The starting design is a 119-residue nanobody (VHH) that sits against a helical face of a DUF1844 domain-containing protein from the Cyanobacteriota/Melainabacteria group. The target sequence may be just one domain of that protein.

Target: MRNDSDTNIAVPIAQDRLQGLEQELLAAETKYGLQSGEAGLALMALVEFLQTRPGNEERIKRLNERIDEIYEIYKAACEE

Starting nanobody: QVQLVESGGGLVQPGGSLRLSCAASGFTLSLNWNYWVRQAPGKGPEWLSHMISTPYNTKYTDSVKGRFTISRDNAKNTLYLQMNSLKPDDTAVYYCVAISILEIGLQYWGQGTQVTVSS

All structures here are models, and every change in binding comes from prediction, not from measurement. Residues are numbered sequentially along each chain, without an antibody numbering scheme.

The nanobody's CDR1 brings Trp33 and Tyr35 against the target's Tyr71. CDR2 reaches the target's Met44, Glu48, Gln51, Asn64, Ile67 and Tyr71. CDR3 spans two helices, meeting target residues Gly37, Glu38, Leu41 and Met44 on one and Tyr74, Lys75, Ala77 and Cys78 on the other. Framework Trp47 rests on the target's Lys75. Each round makes substitutions in the best design so far, called the reference, and is compared with it.

Round 1 tries Y56R/G105V, which is predicted to weaken binding. In the reference, Tyr56 of CDR2 lies against the target's Gln51, and Gly105 of CDR3 grazes the target's Ala77 and Cys78. The pair adds a positive charge at one site and a branched side chain at the other. The variant cannot be placed reliably on the target, and the two effects cannot be separated.

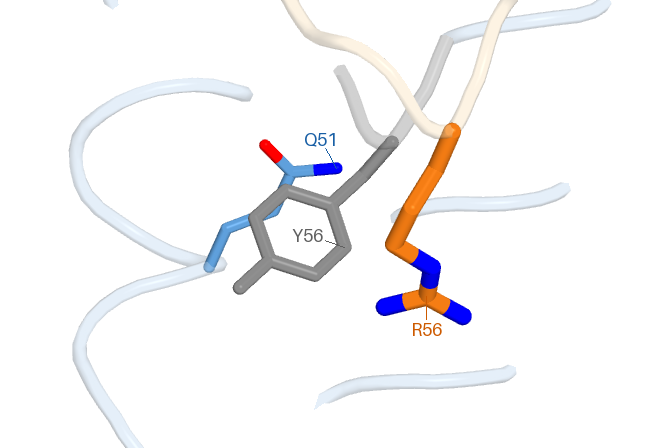
Y56R near the target's Gln51, with the old side chain in gray, the new one in orange and target residues in blue. Throughout, dashed lines are the polar contacts of just the one model drawn; the discussion ignores those that don't recur across predictions.

In round 2, I99V is expected to hurt. Ile99 of CDR3 touches the target's Lys75 and Cys78. Valine is also branched and nonpolar but is one carbon shorter, so it may fill this space less well. That is an inference, since the variant's position on the target is uncertain.

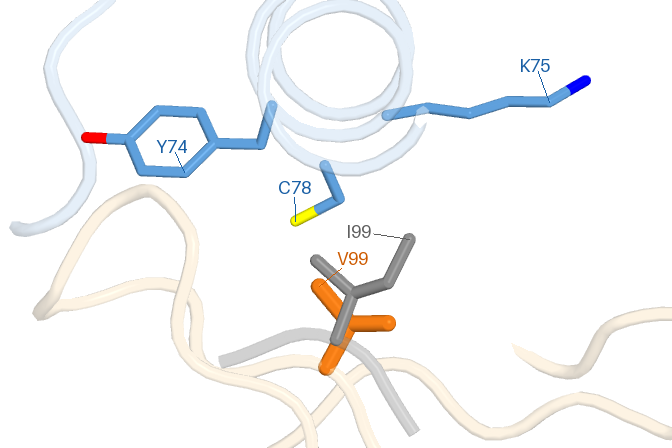
I99V with target residues Tyr74, Lys75 and Cys78.

S53T, in round 3, leaves predicted binding about the same. Ser53 of CDR2 sits against the target's Met44, and threonine keeps its hydroxyl while adding a methyl group. No dependable model of the complex shows where that methyl goes. The starting design remains the reference.

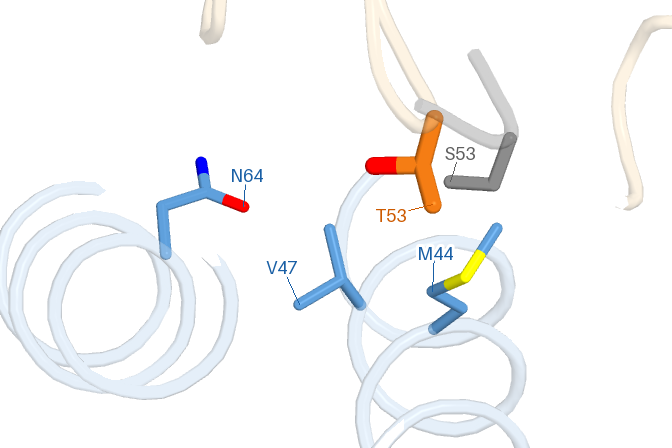
S53T with target residues Met44, Val47 and Asn64.

Round 4 combines I99V/I104W and is predicted to weaken binding. Ile104 of CDR3 lies on the target's Tyr74 and Ala77, where tryptophan would need much more room, but the new arrangement is too uncertain to read. Because I99V is already unfavorable alone, this says little about tryptophan itself.

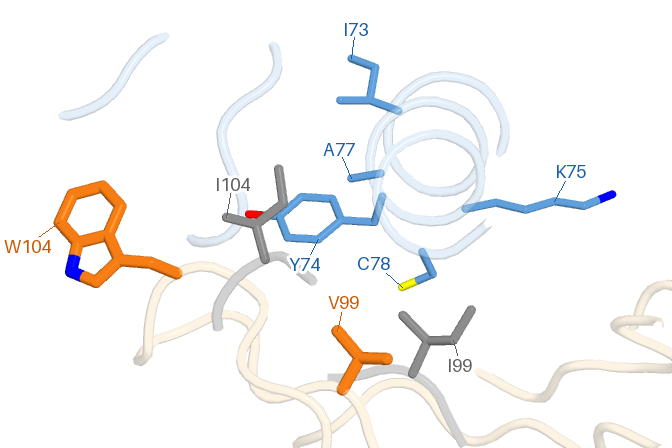
I99V/I104W with target residues Ile73, Tyr74, Lys75, Ala77 and Cys78.

Y35I, in round 5, is predicted to strengthen binding. Tyr35 of CDR1 both presses against the target's Tyr71 and hydrogen-bonds to it, whereas Ile35 only brushes it. Elsewhere, Ile99 gains contact with the target's Tyr74, and Gln107 forms a hydrogen bond to the backbone of the target's Cys78. The smaller side chain may let CDR3 settle more closely, outweighing the lost bond. This variant becomes the reference.

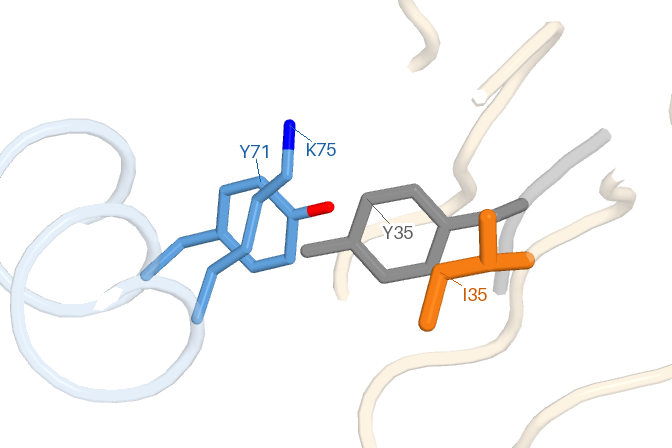
Y35I with target residues Tyr71 and Lys75.

Round 6 tests H50Y, with little change in predicted binding. Like the histidine, Tyr50 in CDR2 contacts the target's Tyr71, and it adds a hydrogen bond to the target's Asp68. However, the nanobody's Ile52 loses touch with Tyr71, so gain and loss may cancel. His50 stays.

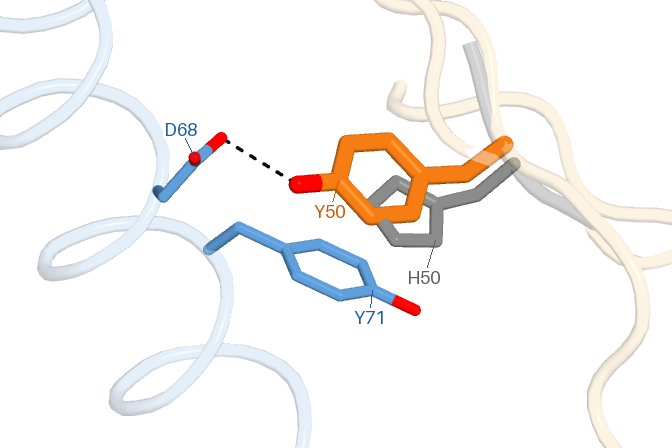
H50Y with target residues Asp68 and Tyr71.

The round 7 substitution, L106F, is expected neither to help nor to hurt. Leucine and phenylalanine at this CDR3 position both just skim the target's Cys78. The larger ring finds no additional target surface and is not carried forward.

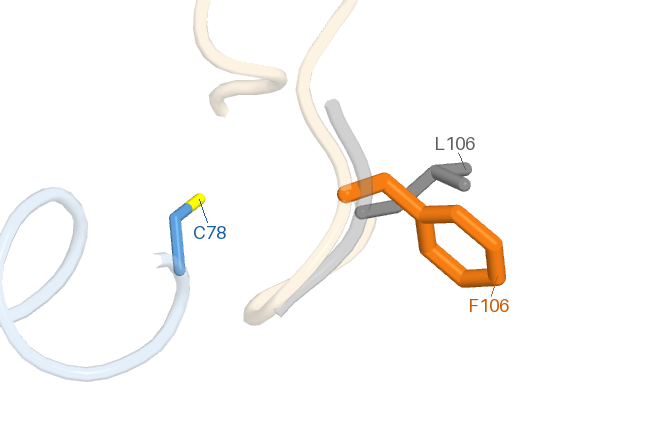
L106F beside the target's Cys78.

In round 8, W33F is expected to help. In the reference, Trp33 of CDR1 contacts the target's Met44, Ile70, Tyr71 and Tyr74. Phe33 keeps all but Met44, so added contact does not explain the gain. A more compact aromatic ring may simply fit this hydrophobic patch more comfortably. Phe33 joins Ile35 in the reference.

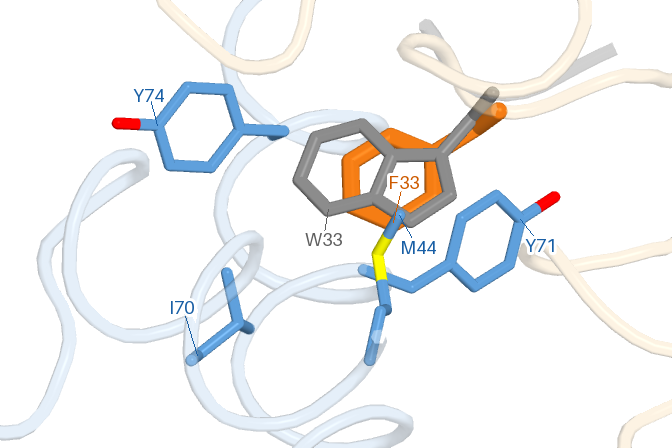
W33F with target residues Met44, Ile70, Tyr71 and Tyr74.

Round 9 makes I101L, which is predicted to strengthen binding. Both side chains at this CDR3 position lie over the target's Gly37, Gly40, Leu41 and Met44, and the backbone hydrogen bond from Ile101 to the target's Tyr74 disappears. The contacts alone do not account for the result. Leucine branches farther from the backbone, which may suit the shallow surface left by the glycines. The reference now includes Leu101.

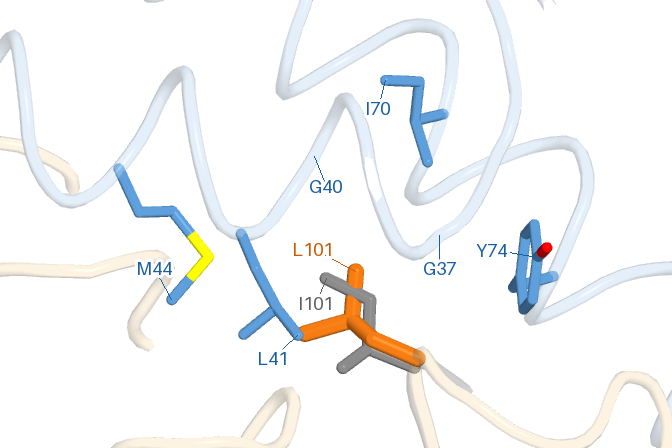
I101L with target residues Gly37, Gly40, Leu41, Met44 and Tyr74.

I99E, in round 10, is expected to hurt badly. Ile99 now nestles against the target's Tyr74, Lys75 and Cys78, and the glutamate variant has no trustworthy placement. The lysine might seem to invite an acid, but the site probably favors nonpolar contact, and burying a carboxylate there would be costly.

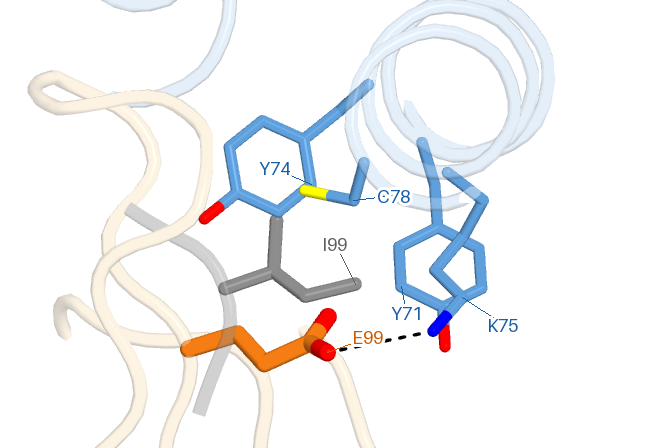
I99E with target residues Tyr71, Tyr74, Lys75 and Cys78.

With H50L in round 11, predicted binding is essentially unchanged. Leu50 keeps the contact with the target's Tyr71, and Phe33 gains one with the target's Met44. Meanwhile Thr54 leaves the target's Glu48, Leu101 leaves its Gly40, and Gln107 loses the bond to its Cys78. Position 50 seems to accept aromatic and aliphatic side chains alike, and His50 is retained.

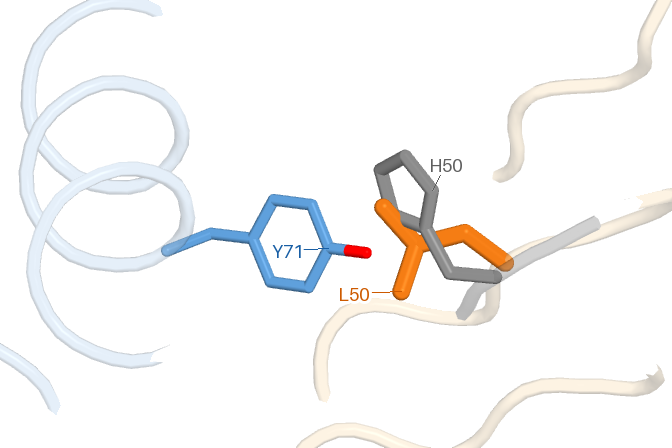
H50L beside the target's Tyr71.

Round 12 pairs I35Y/T54G and is predicted to weaken binding. Ile35 by now rests against the target's Tyr71, while the restored tyrosine only grazes Tyr71 and Lys75. In CDR2, Gly54 gives up threonine's contact with the target's Glu48. Ser53 gains a hydrogen bond to the target's Asn64, but Leu101 loses Gly40 and Gln107 loses its bond to Cys78. The result agrees with round 5, although either substitution could be responsible.

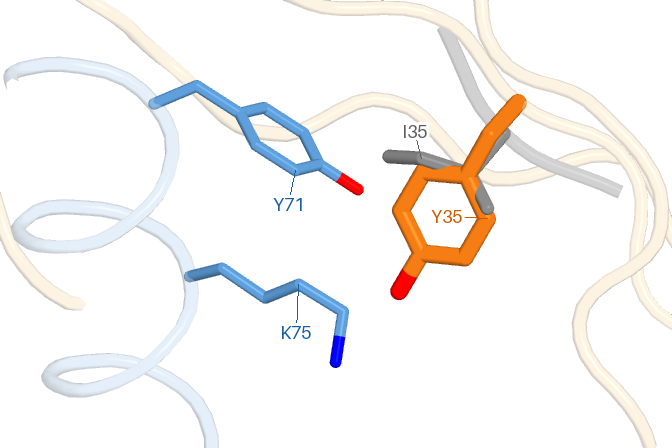
I35Y with target residues Tyr71 and Lys75.

For round 13, G105L is predicted to weaken binding sharply. Leu105 makes fuller contact with the target's Ala77 than glycine does, Trp47 reaches the target's Glu79, and Leu101 gains a backbone hydrogen bond to the target's Tyr74. Yet Ile99 comes away from the target's Lys75, and Leu101 from its Gly40. A side chain here may push CDR3 out of position or restrict a backbone shape that glycine allows.

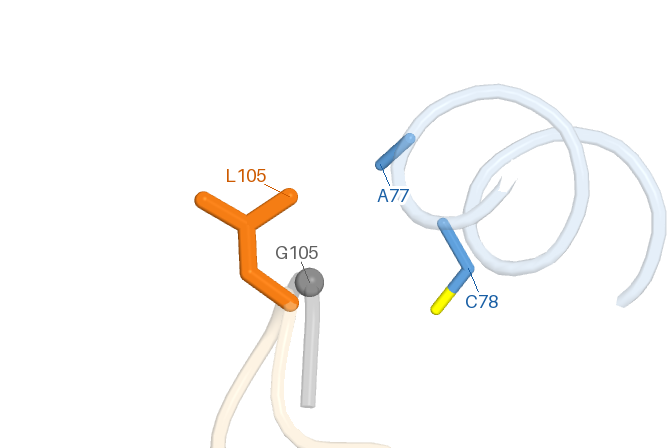
G105L with target residues Ala77 and Cys78.

The round 14 pair, I52L/Y56T, is expected to help. Leu52 in CDR2 keeps isoleucine's contacts with the target's Ile67, Asp68 and Tyr71. Position 56 changes partners: tyrosine lies on the target's Gln51, whereas threonine touches the target's Ile60 and hydrogen-bonds to its Asn64 through both backbone and side chain. The nanobody's Asn57 loses its own bond to Asn64. Threonine's methyl and hydroxyl plausibly suit this mixed surface, but neither substitution is tested alone. Both enter the reference.

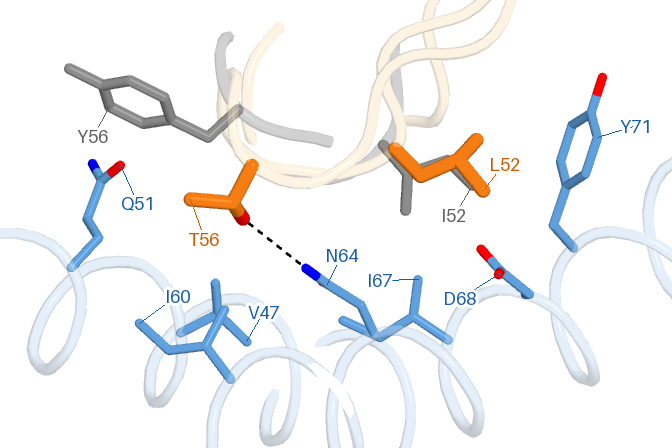
I52L/Y56T with target residues Gln51, Ile60, Asn64, Ile67, Asp68 and Tyr71.

Round 15 introduces F33G, and a large loss of binding is predicted. Phe33 covers the target's Ile70 and Tyr71, while glycine scarcely reaches Tyr71. Leu31 also loses the target's Leu41, and Thr56 loses Ile60 and its backbone bond to Asn64. Trp47 gains the target's Glu79 and Leu101 its Tyr74, evidently without compensating. Although phenylalanine is favored over tryptophan, removing the ring altogether probably leaves a cavity at the center of the interface.

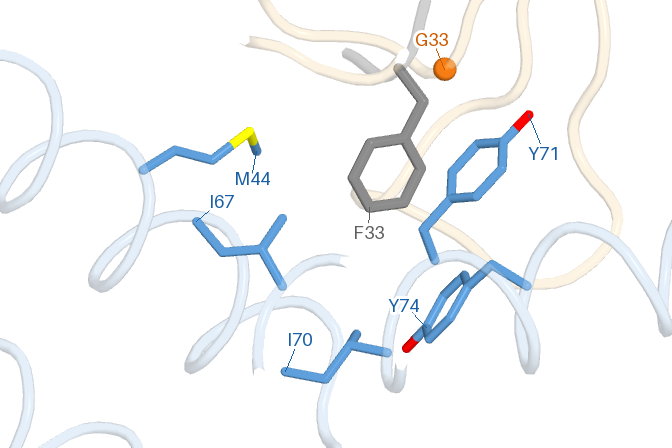
F33G with target residues Met44, Ile67, Ile70, Tyr71 and Tyr74.

In round 16, L101M/Q107F is expected to hurt. Met101 covers the same target residues as leucine. Phe107 in CDR3 still touches the target's Cys78, but its ring cannot make glutamine's hydrogen bond to that backbone. Thr56 trades its hold on the target's Ile60 and Asn64 for a bond to Gln51, and Phe33 gains the target's Tyr74. The lost hydrogen bonds are a plausible cause, though the share of each substitution is unknown.

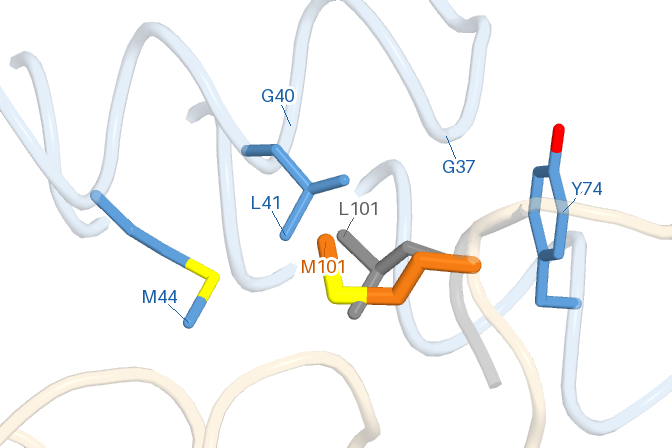
L101M with target residues Gly37, Gly40, Leu41, Met44 and Tyr74.

I99D, in round 17, is predicted to weaken binding greatly. It puts a short, charged side chain where isoleucine meets the target's Tyr74, Lys75 and Cys78, and no reliable binding arrangement emerges. Together with the valine and glutamate results, this suggests that the site favors both the size and the nonpolar character of isoleucine.

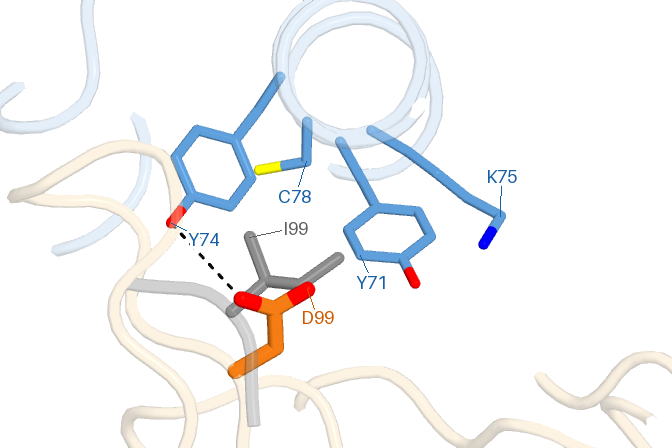
I99D with target residues Tyr71, Tyr74, Lys75 and Cys78.

Round 18 tries T54Y, and predicted binding holds about level. Thr54 lies against the target's Glu48 and Gln51, while Tyr54 instead makes a backbone hydrogen bond with Gln51. Ser53 gains contact with the target's Val47 and a bond to its Asn64, and Phe33 reaches its Met44, but Thr56 lets go of Ile60 and Asn64. CDR2 appears to exchange one set of contacts for a comparable one, so Thr54 stays.

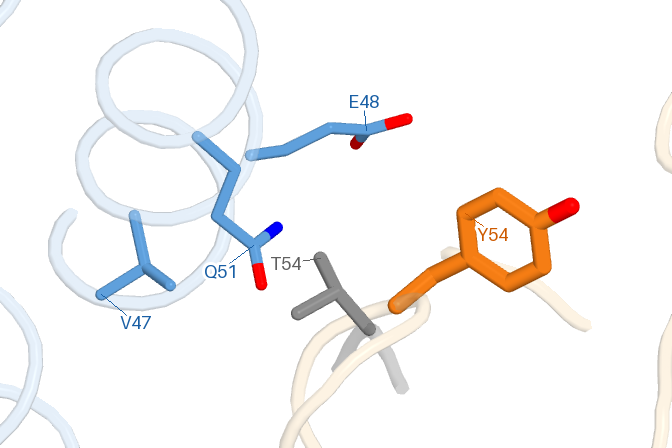
T54Y with target residues Val47, Glu48 and Gln51.

The best design overall is the reference from round 14, carrying W33F/Y35I/I52L/Y56T/I101L. It is predicted to bind far more strongly than the starting design, and its interface is modelled with confidence.

Final nanobody: QVQLVESGGGLVQPGGSLRLSCAASGFTLSLNFNIWVRQAPGKGPEWLSHMLSTPTNTKYTDSVKGRFTISRDNAKNTLYLQMNSLKPDDTAVYYCVAISLLEIGLQYWGQGTQVTVSS

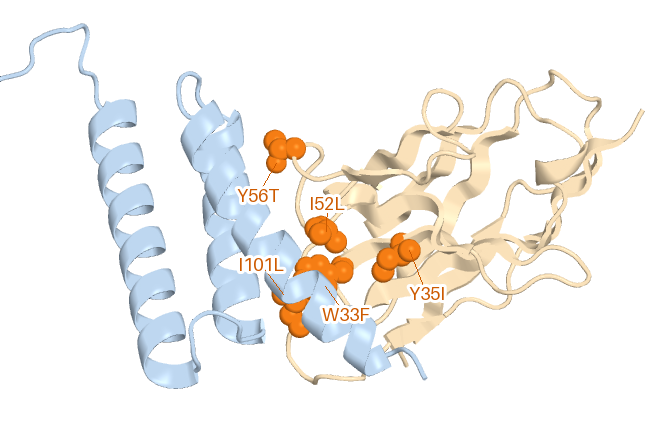
The whole final complex, with the target in pale blue, the nanobody in pale orange and the side chains that differ from the start as orange spheres.

The predictions favor a close-fitting hydrophobic center on this target. Around the target's Ile70 and Tyr71, they favor a compact aromatic at nanobody position 33 and isoleucine over tyrosine at 35, while position 50 is tolerant. On the target's Tyr74, Lys75 and Cys78, isoleucine does best of the residues tried at 99. Over the target's Gly37, Gly40, Leu41 and Met44, leucine is preferred at 101, and Ile104 completes the CDR3 contact at Tyr74 and Ala77.

Polar contacts border this center in the final model. Thr56, favored together with Leu52, bonds to the target's Asn64. Asn57 hydrogen-bonds to the target's Asp68, Lys59 forms a salt bridge with it, and Gln107 bonds to the backbone of the target's Cys78. The predictions argue against acids or the shorter valine at 99, loss of the ring at 33, and bulk in place of Gly105. Larger side chains at 50, 53, 54 and 106 bring no clear predicted gain, and a new hydrogen bond is not expected to help unless the surrounding fit is preserved.